Mutating a minibinder against an AbiEii/AbiGii toxin family protein

The target was a nucleotidyl transferase of the AbiEii/AbiGii toxin family, from Gemmatimonadota: MTEPSLLELFVRPIATTEIPYFVTGGVATIVYGEPRFTRDIDLVLAVQPVDAVRFLALWPPAEFAVPPPEAFEAETARARHGHFNLIHMETGLVADCYVAGDDPLHAWAFEHVRSFQVGDIGVRVAPVEYVIVRKLSYFTQSGSTRHLEDIARMCRVQGDRIDAASIERWAVELDVLPAWRRARNLDPDSL

The starting design was a 65-residue minibinder: MSEIQAWREYLSRIKSYPNISLDAVRRIKDIFENLFRRYPDNEEARELFRELEEFVEYYEEIHRR

Structure prediction before any mutation:
Amino acid sequence: MTEPSLLELFVRPIATTEIPYFVTGGVATIVYGEPRFTRDIDLVLAVQPVDAVRFLALWPPAEFAVPPPEAFEAETARARHGHFNLIHMETGLVADCYVAGDDPLHAWAFEHVRSFQVGDIGVRVAPVEYVIVRKLSYFTQSGSTRHLEDIARMCRVQGDRIDAASIERWAVELDVLPAWRRARNLDPDSL
Amino acid sequence: MSEIQAWREYLSRIKSYPNISLDAVRRIKDIFENLFRRYPDNEEARELFRELEEFVEYYEEIHRR
């Protein structure tokens, strides 16, 4: 028995629309760094309350648990921190969906989205710099060193392809520059 | 329809889904936990979360082998 992939369940349906999106978080970390198991996919979506009907219709109610339209409308109306989940009920696989809102880091990421082909699915992925900057914020908030390790691995794998100047500018803007300096000095293989 | 009533209908539908996985049920509990925090003084929301907790306990029990 083959479990359906996160990309088949959550990216392919969105890709049938013109709704802007990108993958971030753990799946994007795998793309730019080193393989790891994940049961969640993190998506940033440029959705508005008016999109409730067309977006939620992508997910058959016999297979998926999705927010009620009223909850979707409330979350997508938020300027910052709008969030909802899509759950494939049989497997427990989850999409963590973040509303783009008016967050300037989201706007920047949409302008620098990278396209990848994974099998027959075209996937839009956050720029690696966005993934790094978000993980700096998560480390600053939580103290979890996993985020620093992920950053260090992405820096090692990507090498000179990383735009460190953009990371530094965003790290200053978001008040996470000390976390970035710490991540740059971390050897992911020693810890 | 109010947001809380919409979530009550959501829970009713989840309880009726024949092949929901334990992992999905646990994730739904996390969603409702956050919902309850948004409405700290709303008794209807607290009652809805309590109903979910009972369902999760039941579902975990029937999946013990």

The site combined a largely nonpolar target stretch, A65 to A71, with strand residues N85, I87 and V94 and the loop around M89. Charged target residues, including R39, D40, E75 and D96, lay alongside. The binder met this surface with its first two helices and the loop between them.

All structures and effects on binding were computed, not measured. Each trial began from the template, the best design so far. Residues below belong to the binder unless assigned to the target.

Trial 1. D23R, in helix 2, was expected to give a stronger binder and became the template. Aspartate had formed a salt bridge with target R39, whereas arginine lay against target R39 and G92. The longer side chain's packing may have outweighed the cost of bringing two positive charges together.

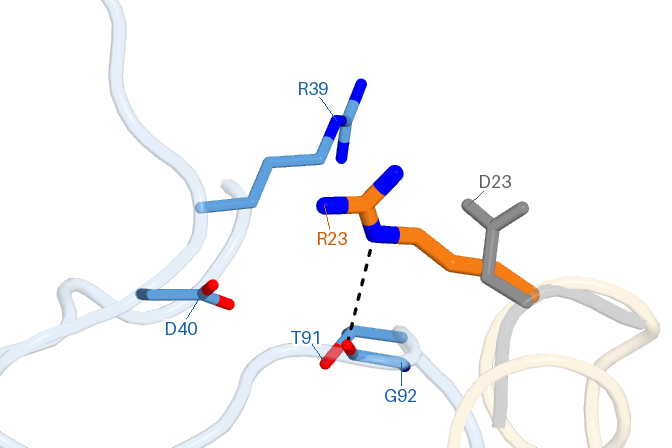
D23R with target R39, D40, T91 and G92, showing the old side chain in gray, the new in orange and target residues in blue. Each close-up shows one of several predicted models, with close polar atoms joined by dashes; only those that persist from model to model count as bonds in the text.

Trial 2. With N19G in the connecting loop and R27K in helix 2, the design was predicted to bind more strongly, and both were kept. Lysine preserved the arginine's contact with target V94 and its salt bridge to target D96, and also reached target I87. Position 19 stayed marginal. The extra nonpolar contact or glycine's backbone freedom could have helped.

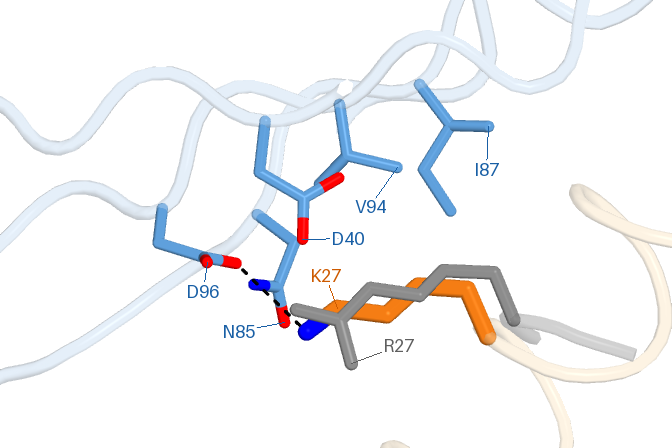
R27K with target D40, N85, I87, V94 and D96.

Trial 3. A6G, S21A, R38K and N42S together yielded a stronger predicted binder and the next template. In the loop, A21 lost serine's side-chain hydrogen bonds but retained the backbone hydrogen bond to target M89. K38 kept the salt bridge to target E75 without sitting near target R78, possibly easing repulsion. G6 only grazed target P68, and position 42 remained outside the interface. No single mutation could be credited.

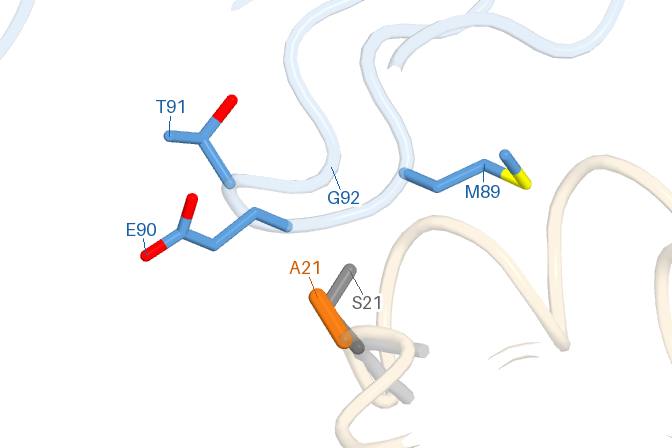
S21A beside target M89, E90, T91 and G92.

Trial 4. E3K, in helix 1, was expected to weaken binding and was dropped. Glutamate had rested against target E70 and A71, while lysine found no lasting contact, despite the acidic residue nearby.

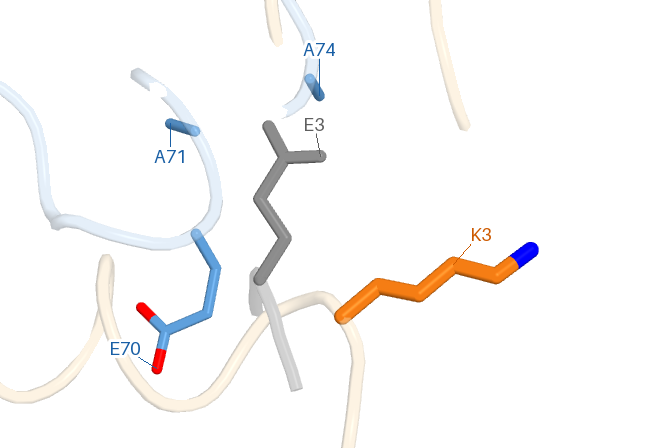
E3K with target E70, A71 and A74.

Trial 5. The loop mutation I20W made a far weaker binder in the prediction, so the template stood. Isoleucine had touched target M89, and tryptophan touched target I87 as well. That added contact did not explain the loss, although accommodating the bulky ring may have disturbed the fit.

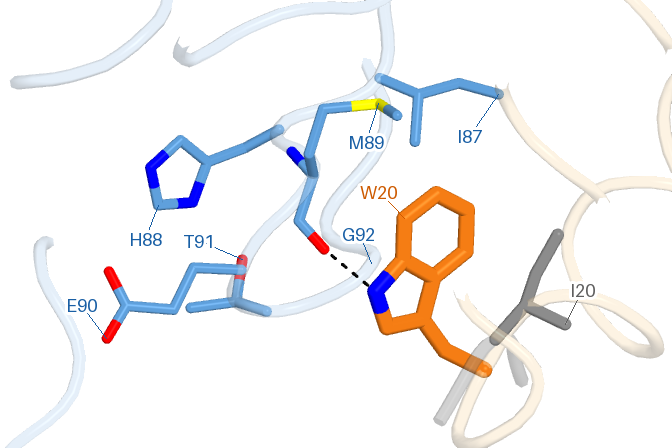
I20W, with the old binder laid onto the new pose, beside target I87, H88, M89, E90, T91 and G92.

Trial 6. Combining Y10H, G19A and I31W was expected to give a far weaker binder, and none was retained. Y10 in helix 1 had covered target A65, V66 and P68, and I31 in helix 2 had met target N85. The variant could not be placed reliably on the target, leaving its contacts and each mutation's share unknown.

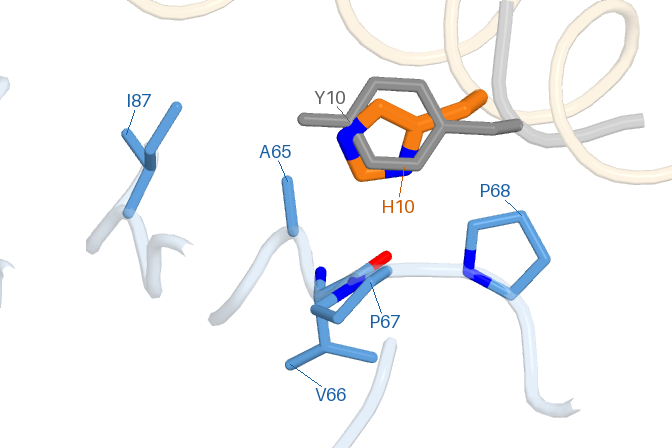
Y10H with target A65, V66, P67, P68 and I87.

Trial 7. S2K and Y17K left predicted binding about the same, and the template was unchanged. Like tyrosine, K17 leaned on target M89, presumably through its methylene groups, and it added a hydrogen bond to the backbone of target A62. Position 2 still only brushed target E70. An aromatic ring at 17 thus seemed dispensable.

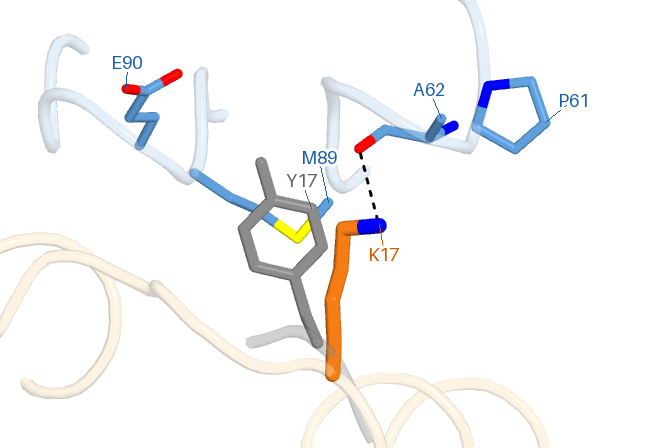
Y17K near target P61, A62, M89 and E90.

Trial 8. A much weaker binder was predicted for Y10D with G19T, and the pair was discarded. No dependable binding position emerged. Burying aspartate against nonpolar target A65, V66 and P68 would plausibly be costly, but losing the loop glycine, as in trial 6, could also have mattered.

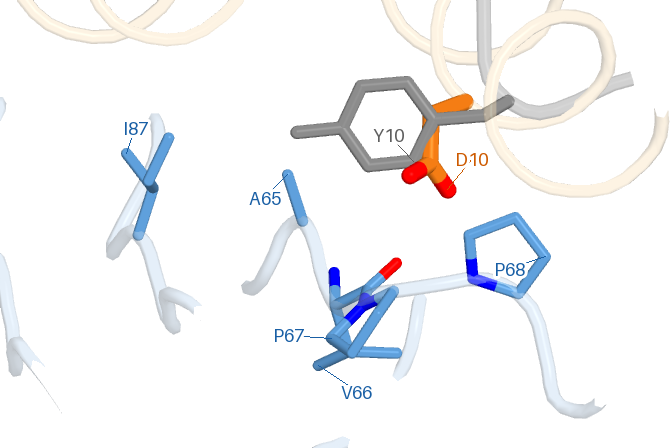
Y10D, with the variant laid onto the earlier design's pose, beside target A65, V66, P67, P68 and I87.

Trial 9. A21L was expected to be a far weaker binder and was set aside. Alanine had touched target T91 and made the backbone hydrogen bond to target M89. Leucine contacted target E90 and T91 but lost that bond, suggesting that a larger side chain fitted poorly where the two loops met.

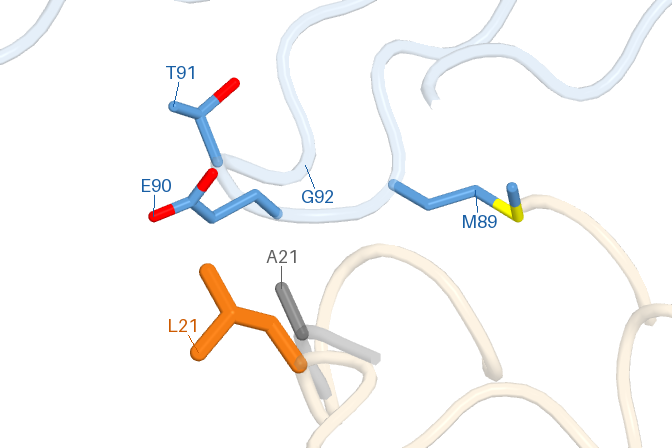
A21L with target M89, E90, T91 and G92.

Trial 10. Y17L and K27N sharply weakened predicted binding and were not adopted. The model gave no trustworthy arrangement of the complex. K27 had stretched across target N85, I87 and V94 and paired with target D96, a role that short, neutral asparagine could hardly fill. Y17L, beside target M89, may also have contributed.

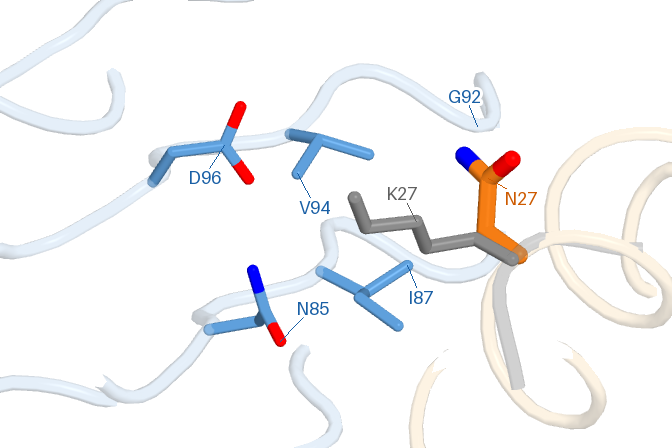
K27N, with the variant laid onto the earlier design's pose, near target N85, I87, G92, V94 and D96.

Trial 11. With E3R, the design was expected to be a weaker binder, so glutamate stayed. Arginine merely skimmed target E70 and lost contact with target A71. Both basic replacements had now given up glutamate's packing, which suggested that opposite charge alone was not enough here.

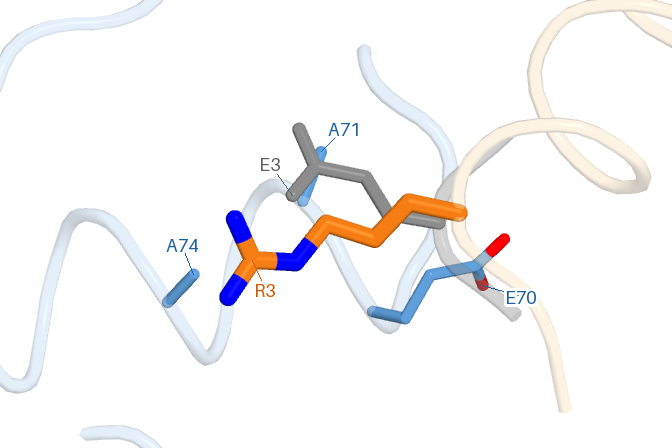
E3R beside target E70, A71 and A74.

Trial 12. Y10V, I14V and Y59Q produced a stronger predicted binder, which became the template. V10 kept only the contact with target P68, position 14 remained at the fringe, and position 59 in helix 3 had no steady target contact. Elsewhere, Y17 gained contact with target E90, and R23 formed a salt bridge to target D40. Smaller side chains on helix 1 may have let the binder settle differently, but the three mutations were not tested separately.

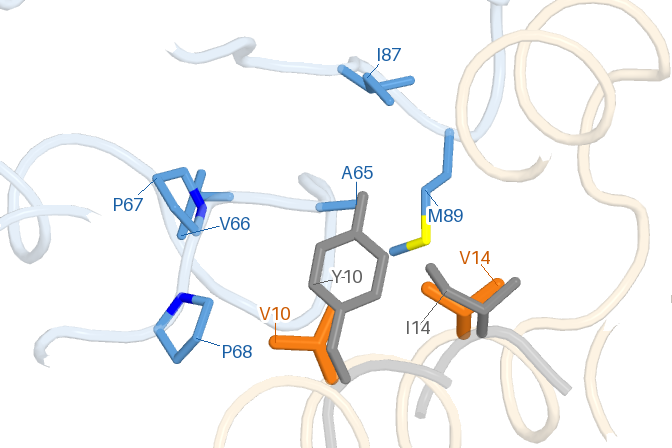
Y10V and I14V with target A65, V66, P67, P68, I87 and M89.

Trial 13. M1I plus I31L was expected to bind more weakly and was not carried forward. Position 1 lost its contact with target E70, while L31 still met target N85. Nearby, K27 left target N85 and switched its salt bridge from target D96 to D40. Either the terminal loss or this rearrangement could have been responsible.

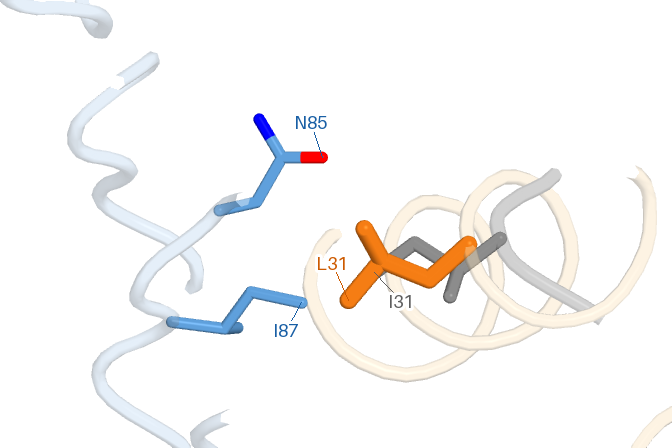
I31L next to target N85 and I87.

Trial 14. For R13E, R23Q and A24Q, the prediction was a far weaker binder, and the template was retained. The variant's placement was uncertain. R13 had touched target P61, and R23 had bonded to target D40 and the backbone of target G92. Removing positive charge near acidic target residues may have hurt, as may enlarging A24 beside the target's M89 loop.

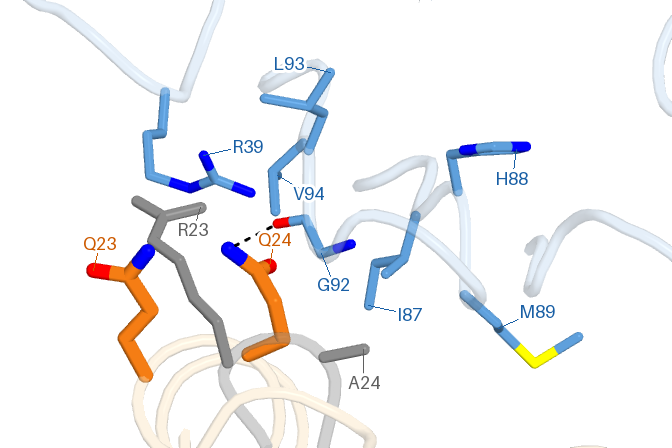
R23Q and A24Q with target R39, I87, H88, M89, G92, L93 and V94.

Trial 15. The S2H, R23W and I31N variant was expected to be a much weaker binder and was rejected. W23 still lay against target G92 but lacked arginine's salt bridge and hydrogen bond. N31 replaced packing against target N85 with a hydrogen bond, and K27 lost contact with that residue. Position 2 stayed peripheral, making the helix 2 mutations the likelier causes.

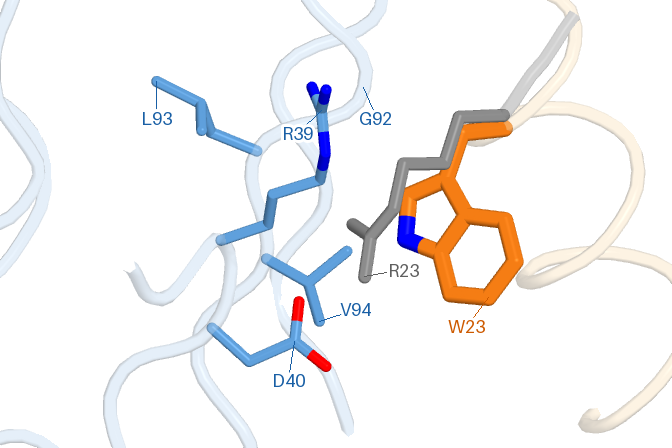
R23W with target R39, D40, G92, L93 and V94.

Trial 16. G6I with A21V greatly reduced predicted binding, and neither was kept. I6 gained packing against target P68 and E70, while V21 added target E90 and preserved the backbone hydrogen bond. However, M1, E3 and K27 lost contact with target E70, A71 and N85, respectively. Extra bulk may have bought local contacts at the expense of the wider fit.

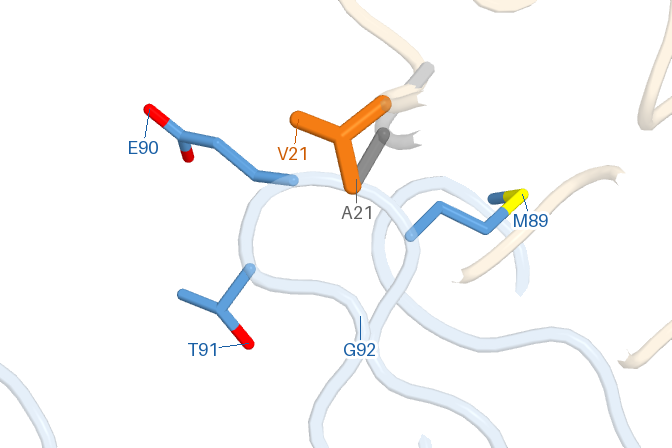
A21V near target M89, E90, T91 and G92.

The best design came from trial 12 and was expected to be a far stronger binder than the start, with a confidently modelled interface. It carried A6G, Y10V, I14V, N19G, S21A, D23R, R27K, R38K, N42S and Y59Q.

Final sequence: MSEIQGWREVLSRVKSYPGIALRAVRKIKDIFENLFRKYPDSEEARELFRELEEFVEYQEEIHRR

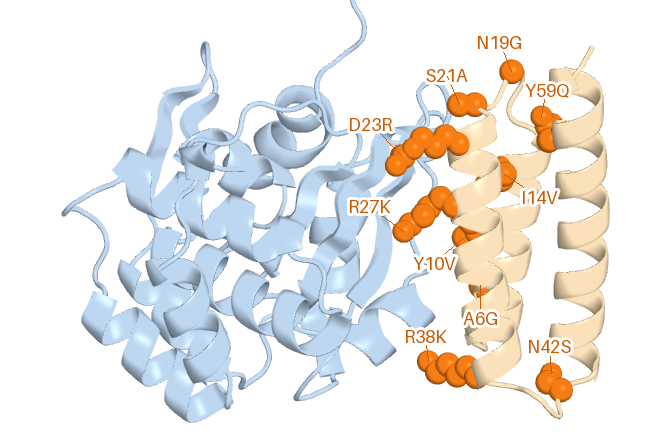
The whole final complex, with the target pale blue, the binder pale orange and side chains that differ from the start as orange spheres.

Against this target, the predictions favored long, basic side chains on helix 2: arginine at 23 for target D40 and G92, lysine at 27 across the target strands to D96, and lysine at 38 for target E75. Of these, only R23 was tested alone. Isoleucines at 28 and 31 supplied packing against target I87 and N85.

In the loop, the favored design held target M89 with Y17, I20 and a backbone hydrogen bond from a small residue at 21, with glycine at 19. On the helix 1 side, nonpolar W7 and V10 covered target P68, while M1 and E3 met target E70 and A71.

The predictions disfavored basic residues at 3, tryptophan at 20 and bulk at 21. With less certainty, because those mutations came in groups, they also argued against histidine or aspartate at 10, bulk at 6, replacing I31 and removing the positive charge at 23 or 27.